# Antibody Fv variants against a HalOD1 output domain

The target was a HalOD1 output domain-containing protein from an unclassified Haladaptatus, possibly a single domain of it.

Target sequence: MCANRASAVALEALVQYDDLDLDEMGLRLYDLVDPEALDSLFCHQEESAPSVEFEVCDATVHVWQSDGEIRARVNDEHD

Starting Fv, heavy chain (HC) and light chain (LC): VH: QVQLQQSRAELARPGASVKMSCKASGYTFTNHNIQWVKQRPGQALEWIGYIAPADGFTKNNQKFKDKATLTADKSSSTAYMQLSSLTSDDSAVYYCARDGLLSSYWGQGTTLTVSS VL: DIVLTQSPAILSVTPGDSVSLSCRASQSISLFVHWYQQRSHESPRLLITYAKRRASGIPSRFSGNGSGTDFTLNINSVETEDFGMYFCQQAYTVPETFGGGTKLEIK

Folding the sequences together gives this model.
């Protein structure tokens, strides 16, 4: 049983990131990253801490597991 | 003021084809996928698929792979769905929708009646 | 395909009643459930995204809850404009699928 779902954590990080207007992209999460695969990867890792990154516009979403918790953050690329 | 204006009701015979349209306004057409959904009375809505107008990429429900063909015309900001080899099961209201991560805007629907 | 089962099929209430509509998924879909209202002869209107996030312009009497397989749409103090059909939709994986709907009707 997974206490936190990786896809939900990634989505909440995206939604809370004020500098990114995701509605202008017109995409579902499954067009950016496979939510079922992401959840499966993080659910079955007992000893190795998985880490995944995927691109959204100018930003990178990083999902990782630390101290038994799934975390996500959004990092802007800037020039 | 995102708006999707769909084409008028269609009456067709079994075995024919129809092509219905979904004209978009109030946003940059190529920035959003256009979804298509089928609604028959008394049955659940069925997702047909989407088209990405920027490059014509489509993702289709396998159930509709040989039934529905999705296209888009960037110059007129219009998405199209063609239904082929019509049967009475194709009688339904068809919606187009512009989806985003957090939003969904729907057209008014096009009623198709297939009658022998 | 992920099956969404909505219950009850019909819910008869008087204005002012509070109601809960259920949507159950055949497998975990995380929080990837959206709720729509469809009034008679209208297109669907998005109410709730991602299980609990109200769409823009939706009154606070609408709320959503749930994660995994069991999801609920709540309507506090039903108003006369709220009667109609309510659908859940999953957008976790392709093909997207919808529940069969709950008809909210006046008692």
């Amino acid at each position: 049983m997974c206490a936190n779902r990786a896809s939900a954590v990634a989505l909440e990080a995206l939604v809370q990131y004020d500098d990114l207007d995701l509605d202008e992209m017109g995409l579902r999460l499954y067009d950016l990253v496979d939510p079922e695969a992401l959840d499966s990867l993080f659910c079955h890792q007992e000893e190795s801490a998985p880490s995944v990154e995927f691109e959204v516009c100018d930003a990178t979403v990083h999902v990782w597991q630390s101290d038994g918790e799934i975390r996500a953050r959004v990092n802007d690329e800037h020039d | 003021q995102v708006q999707l204006q769909q084409s008028r009701a269609e009456l067709a015979r079994p075995g024919a084809s129809v092509k219905m349209s979904c004209k978009a306004s109030g946003y940059t057409f190529t920035n959003h996928n256009i979804q298509w959904v089928k609604q028959r009375p008394g049955q659940a809505l069925e997702w047909i698929g989407y088209i990405a107008p920027a490059d014509g990429f489509t993702k289709n429900n396998q159930k509709f792979k040989d039934k529905a063909t999705l296209t888009a015309d960037k110059s007129s900001s219009t998405a199209y769905m063609q239904l082929s080899s019509l049967t009475s099961d194709d009688s339904a209201v068809y919606y187009c929708a512009r989806d985003g991560l957090l939003s969904s805007y729907w057209g008014q629907g096009t009623t198709l009646t297939v009658s022998s | 395909d992920i099956v969404l089962t909505q219950s009850p099929a019909i819910l008869s209430v008087t204005p002012g009643d509070s109601v809960s509509l259920s949507c159950r998924a055949s497998q975990s879909i995380s929080l990837f459930v959206h709720w729509y209202q469809q009034r008679s002869h209208e297109s669907p209107r998005l109410l709730i995204t991602y299980a609990k996030r109200r769409a823009s312009g939706i009154p606070s009497r609408f709320s959503g809850n749930g994660s995994g397989t069991d999801f609920t749409l709540n309507i506090n103090s039903v108003e006369t404009e709220d009667f109609g059909m309510y659908f859940c939709q999953q957008a976790y994986t392709v093909p997207e699928t919808f529940g069969g709907g709950t008809k909210l009707e006046i008692k």

The site comprised a target loop from Leu22 to Arg28 and helical surfaces including Ser7 to Val15 and Leu29 to Asp39. The HC lay mainly along the loop and the LC across the helices, with HC Asp99 and LC Glu96 both forming salt bridges to target Arg28. Numbering is sequential along each chain.

Every structure and reported effect rests on a computer model of the interface, not on measurement. Each candidate was made from, and compared with, the best design so far, called the reference.

## The CDR3 loops around target Arg28

LC E96D, in CDR3, was predicted to bind worse than the starting design. The shorter acid kept the salt bridge to target Arg28 and the hydrogen bond to Tyr30. Contacts shifted elsewhere, including loss of the backbone hydrogen bond from HC Asn33 to target Gly26, so preserving the bridge with less reach may have displaced the binder.

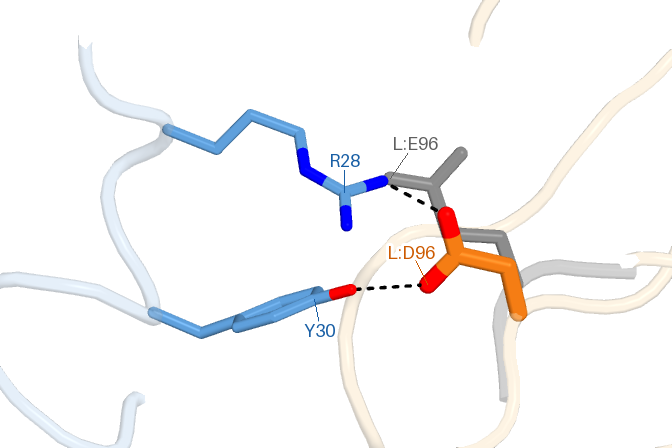
LC E96D beside target Arg28 and Tyr30, with the old side chain gray, the new one orange and target residues blue, as in all close-ups. Throughout, dashed lines are the polar contacts of just the one model drawn; only those that persist from model to model count as bonds in the text.

Combining HC G100E in CDR3 with LC F32W in CDR1 gave a far poorer predicted binder, with no reliable bound arrangement. HC Gly100 had only grazed the target loop, while LC Phe32 had rested against target Ser7, Leu11 and Leu29. Either larger side chain could have crowded the interface.

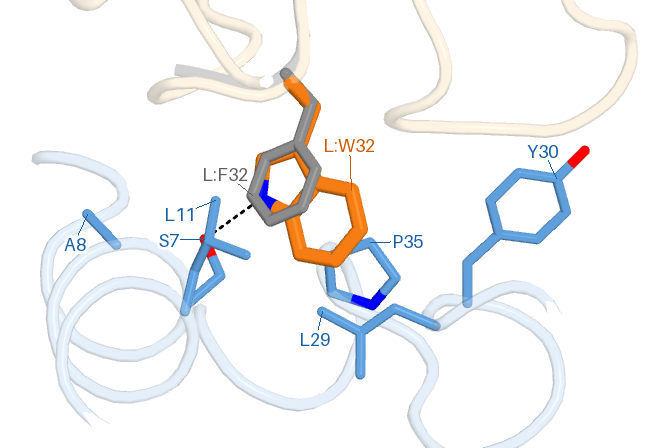
LC F32W with target Ser7, Ala8, Leu11, Leu29, Tyr30 and Pro35.

HC G100S was predicted to bind better and became the reference. Unlike glycine, the serine lay against target Asp23, and HC Leu101 and Leu102 gained contact with target Arg28 and Leu22, respectively. A small polar side chain apparently helped seat CDR3 on the loop.

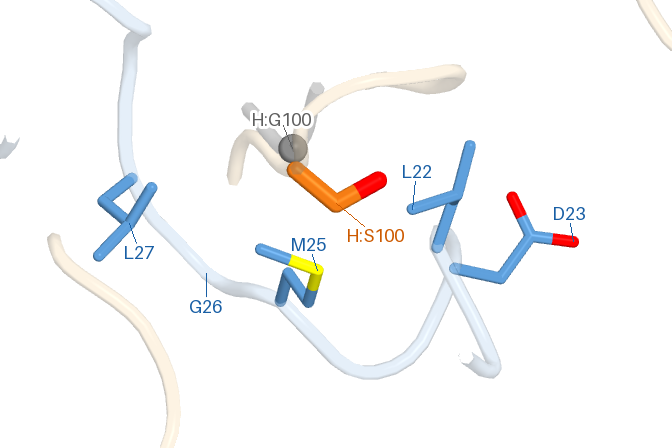
HC G100S with target Leu22, Asp23 and Met25 to Leu27.

## The LC helix contacts and HC CDR1

With LC L31I in CDR1 and LC Y92L in CDR3, the candidate was predicted to bind far worse, and its placement was uncertain. LC Leu31 had touched target Ala8 and Glu12. LC Tyr92 had covered Pro35 and Glu36 and hydrogen-bonded to Asn4 and Asp39, bonds that a leucine side chain cannot make. The two effects could not be separated.

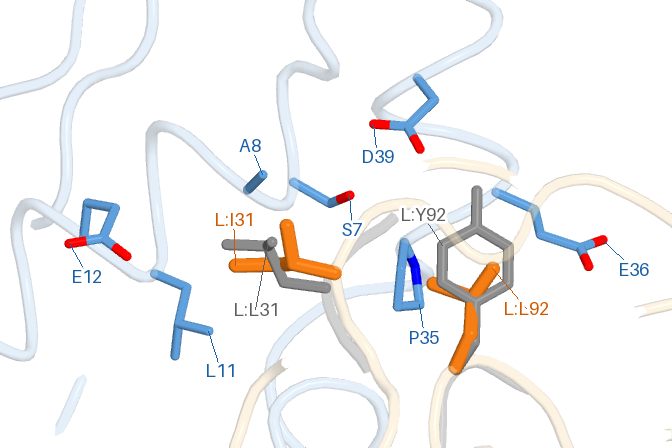
LC Y92L and L31I near target Ala8, Glu12, Pro35, Glu36 and Asp39.

LC S30I, in CDR1, left predicted binding about the same and was not kept. Hydrogen bonds to target Ser7 and the Asn4 backbone gave way to packing against Asp39, which may have offset their loss.

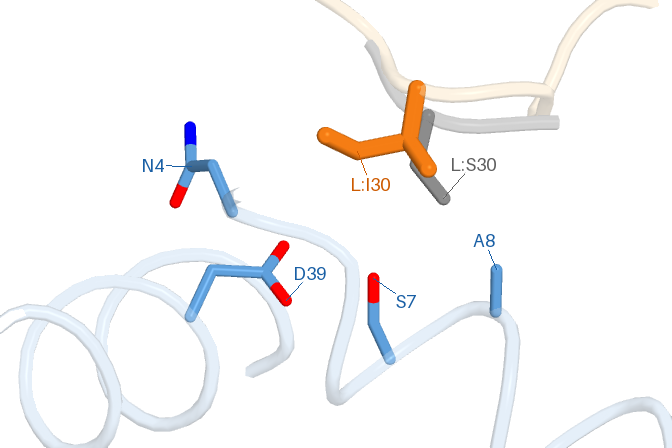
LC S30I with target Asn4, Ser7, Ala8 and Asp39.

The candidate carrying HC N33D in CDR1 and HC S100R was a far poorer predicted binder, and no convincing complex emerged. HC Asn33 had shared a backbone hydrogen bond with target Gly26, and HC Ser100 had touched Asp23. The new acid near target Asp31, or the long arginine near target Arg28, may have met repulsion.

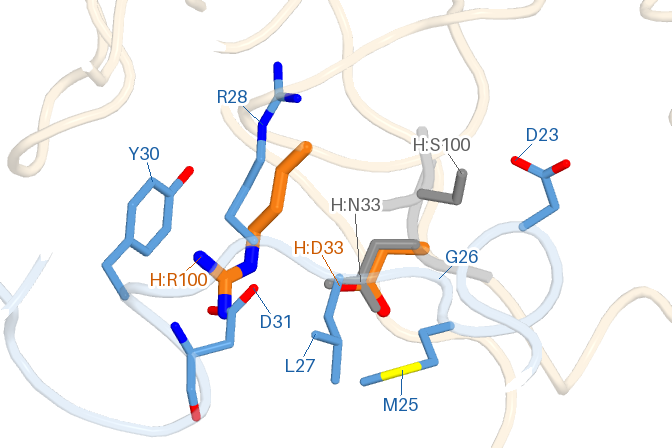
HC S100R and N33D, laid onto the earlier design's pose, near target Asp23, Gly26, Arg28 and Asp31.

HC H32K and LC Q27Y, both in CDR1 loops, were together predicted to bind worse. The lysine formed a salt bridge with target Glu24 but lacked the histidine's contact with Gly26, and the neighboring HC Asn33 backbone bond disappeared. The tyrosine preserved the glutamine's hydrogen bond to target Glu36. Adding a charge pair thus did not ensure a better design.

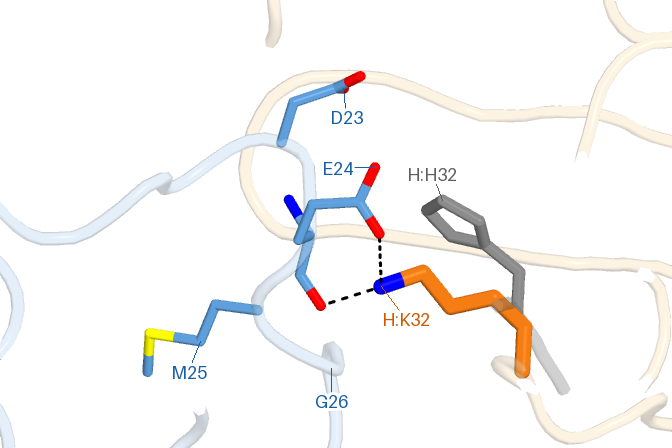
HC H32K with target Asp23 to Gly26.

HC H32F produced a better predicted binder and was carried forward. Phenylalanine lay over target Glu24 and Gly26, as histidine had, and HC Ser100 gained a hydrogen bond to the Asp23 backbone. A larger nonpolar ring may have fitted better against the backbone that glycine leaves exposed.

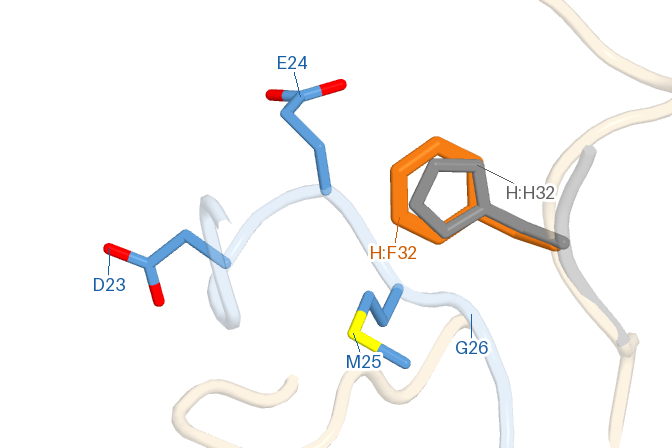
HC H32F with target Asp23 to Gly26.

Pairing HC F32Y with HC L101E in CDR3 gave a candidate predicted to bind far worse. The tyrosine kept the ring contacts and added a hydrogen bond to the target Glu24 backbone. HC Leu101 had nestled among target Leu22, Met25, Leu27 and Arg28 and bonded to the Met25 backbone, whereas glutamate touched only Leu22. Charge in this largely hydrophobic patch was the likelier cause, though it was not isolated.

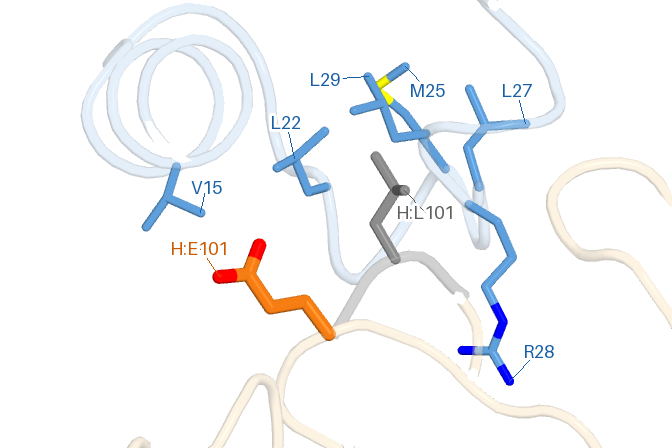
HC L101E with target Val15, Leu22, Met25 and Leu27 to Leu29.

## The target helices and Leu22–Asp23

LC S30R with LC R53W, in CDR2, was a far poorer predicted binder and could not be placed reliably. LC Ser30 had hydrogen-bonded to target Ser7, and LC Arg53 had leaned on Val15. Both replacements added bulk against the same helix, but their separate effects were unknown.

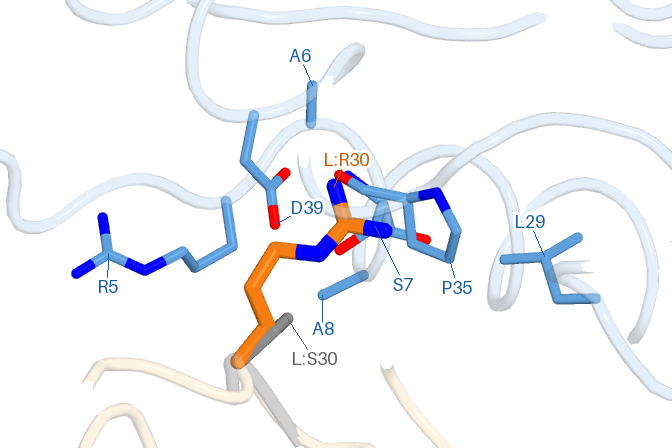
LC S30R, laid onto the earlier design's pose, near target Arg5 to Ala8, Pro35 and Asp39.

LC Y92H alone was predicted to bind far worse. Histidine still covered target Pro35 and Glu36 but lost the hydrogen bond to Asp39, presumably because it cannot reach as far as the tyrosine hydroxyl. LC Gln27 also lost its bond to target Glu36, and LC Phe32 its contact with Leu11.

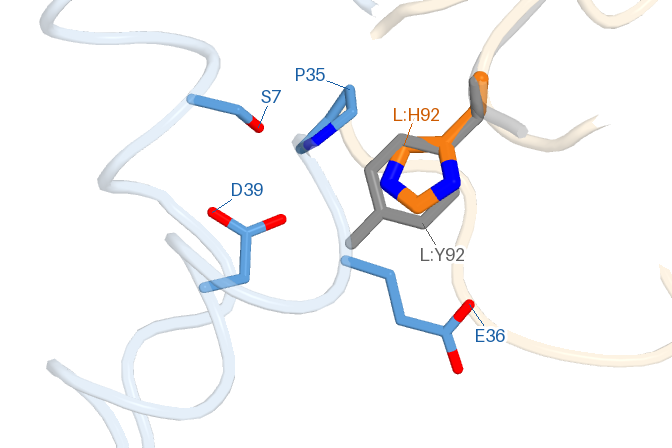
LC Y92H with target Ser7, Pro35, Glu36 and Asp39.

A far poorer predicted binder also resulted from HC L102D, in CDR3, with LC Y92F. HC Leu102 had rested on target Leu22 and Asp23, while the aspartate brought negative charge close to Asp23. Phenylalanine kept the contacts with target Pro35 and Glu36 but had no hydroxyl for Asp39. Either change could have been responsible.

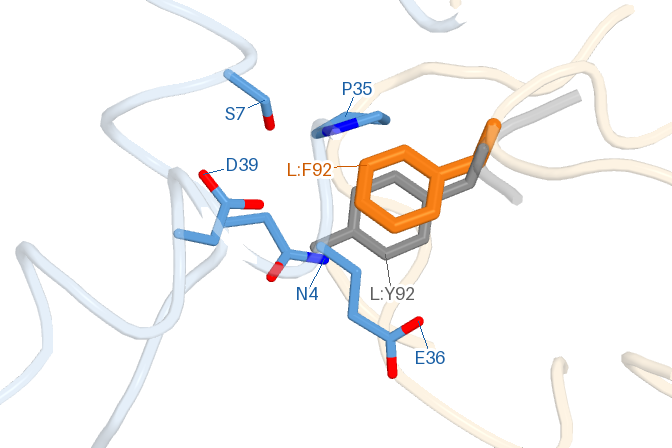
LC Y92F with target Asn4, Ser7, Pro35, Glu36 and Asp39.

On its own, LC F32W was predicted to bind far worse, again without a credible bound structure. The space phenylalanine occupied beside target Ser7, Leu11 and Leu29 was probably too tight for tryptophan. This replacement could therefore account for the earlier result with HC G100E, leaving that glutamate's effect unknown.

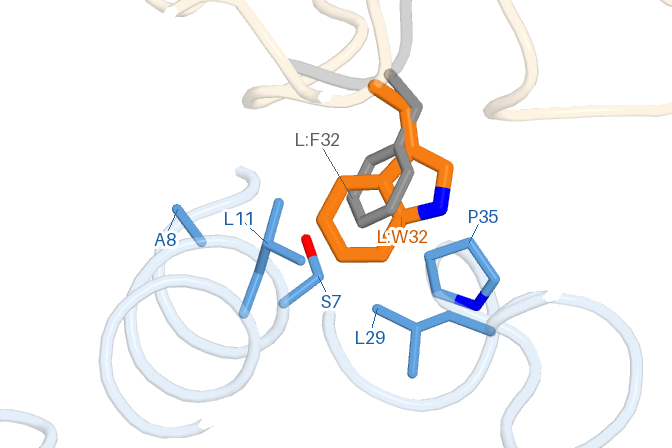
LC F32W with target Ser7, Ala8, Leu11, Leu29 and Pro35.

HC L102S made a far poorer predicted binder. Serine still touched target Leu22 and traded leucine's packing on Asp23 for hydrogen bonds to its side chain and backbone, while LC Phe32 lost contact with target Leu11. The contacts did not readily explain so large a drop, although reduced hydrophobic cover of Leu22 may have contributed.

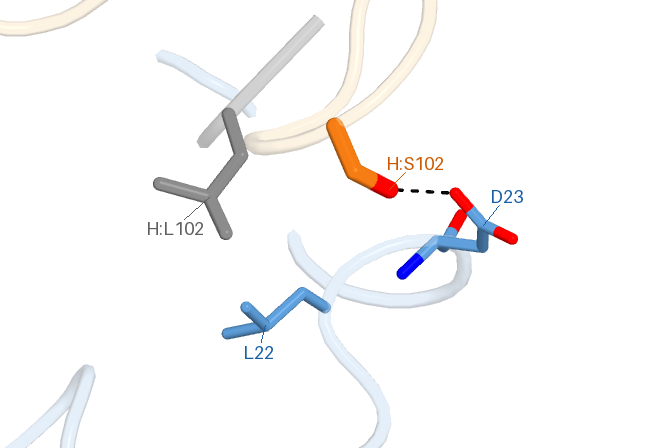
HC L102S with target Leu22 and Asp23.

## LC CDR1 and the center of the site

LC S28G and LC F32L, both in CDR1, were predicted to bind better, and the pair entered the reference. LC Ser28 had made no consistent contact, and glycine only brushed target Asn4. Leucine kept the contact with target Leu29 and exchanged Ser7 and Leu11 for Pro35, while LC Thr93 reached target Glu36. A smaller hydrophobic side chain, a more flexible backbone or both may have improved the fit.

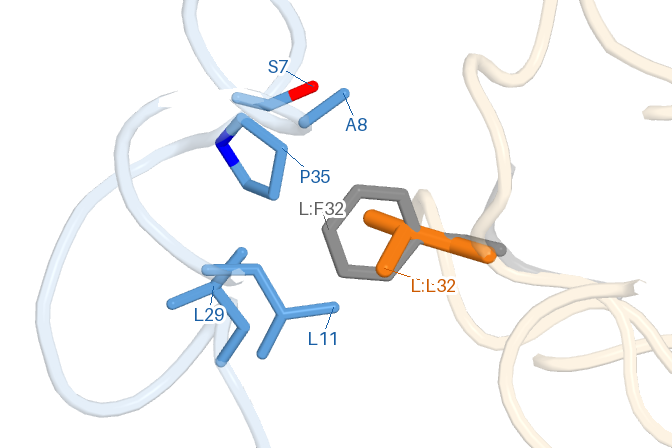
LC F32L with target Ser7, Ala8, Leu11, Leu29 and Pro35.

The HC L101D candidate was predicted to bind far worse. It lost the leucine's packing on target Leu22, Met25, Leu27 and Arg28 and its backbone hydrogen bonds to Leu22 and Met25, and it placed an acid near Asp23. Like the earlier glutamate, this suggested that the patch disfavored negative charge.

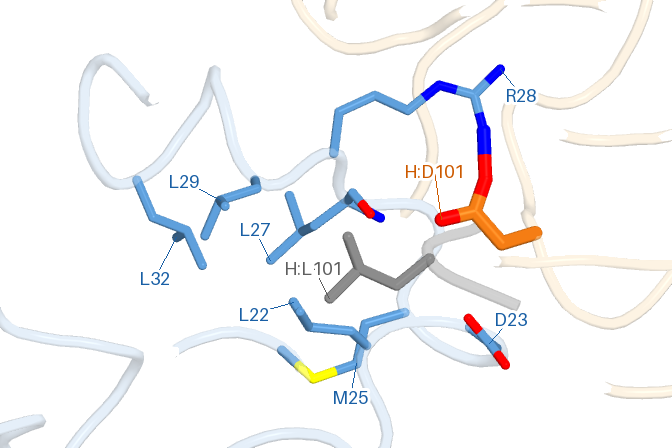
HC L101D with target Leu22, Asp23, Met25 and Leu27 to Leu29.

LC V94Y, in CDR3, yielded a poorer predicted binder. Valine had sat against target Tyr30, but tyrosine found no stable contact, and LC Thr93 no longer touched target Glu36. The larger ring apparently did not fit where the compact valine had.

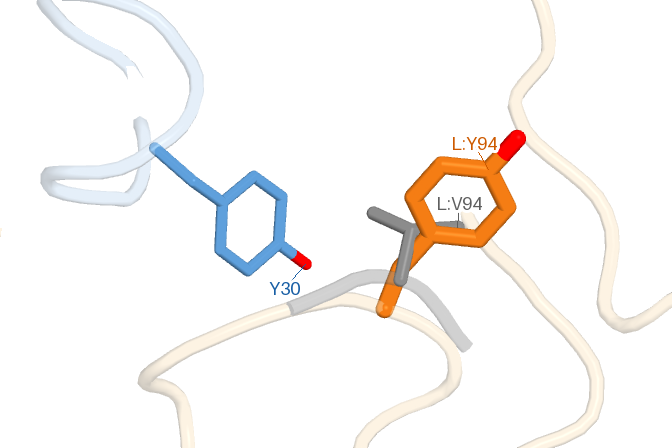
LC V94Y with target Tyr30.

LC E96W was predicted to bind far worse, and its position on the target was unresolved. Glutamate had paired with target Arg28 and hydrogen-bonded to Tyr30. Tryptophan removed the charge and added bulk, probably disrupting both interactions.

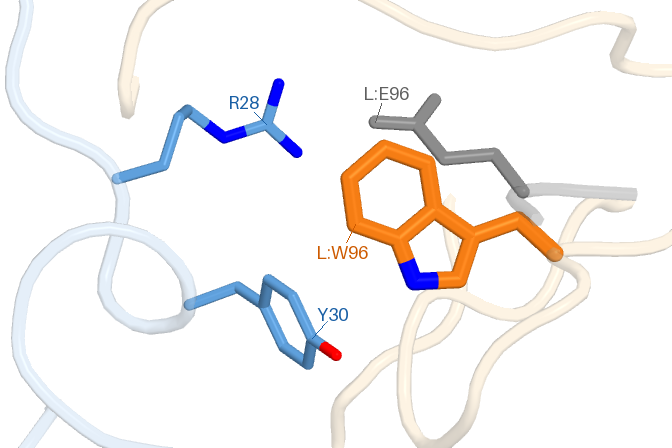
LC E96W with target Arg28 and Tyr30.

## The assembled interface

The best design carried HC H32F, HC G100S, LC S28G and LC F32L. It was predicted to bind far better than the starting design, with a confidently modelled interface.

Final sequences: VH: QVQLQQSRAELARPGASVKMSCKASGYTFTNFNIQWVKQRPGQALEWIGYIAPADGFTKNNQKFKDKATLTADKSSSTAYMQLSSLTSDDSAVYYCARDSLLSSYWGQGTTLTVSS VL: DIVLTQSPAILSVTPGDSVSLSCRASQGISLLVHWYQQRSHESPRLLITYAKRRASGIPSRFSGNGSGTDFTLNINSVETEDFGMYFCQQAYTVPETFGGGTKLEIK

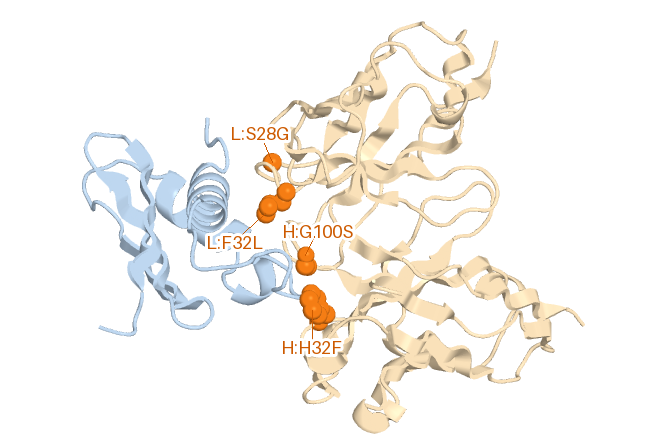
The final complex, with the target pale blue, the binder pale orange and side chains that differ from the start as orange spheres.

Along the target loop, the predictions favored leucine at HC 101 and 102 over the patch around Leu22, a small serine at HC 100 beside Asp23, and phenylalanine at HC 32 over Glu24 and Gly26. Target Arg28 was held by HC Asp99 and LC Glu96, where glutamate was preferred to the shorter aspartate.

On the target helices, they favored tyrosine at LC 92, covering Pro35 and reaching Asp39, and compact valine at LC 94 against Tyr30. Leucine at LC 32 suited Leu29 and Pro35, although it was tested only with glycine at LC 28. LC 30 tolerated serine or isoleucine.

The predictions argued against acidic or small polar substitutes for the HC CDR3 leucines, tryptophan at LC 32 or 96, and tyrosine at LC 94. Extra hydrogen bonds or salt bridges did not help in candidates that also gave up close packing.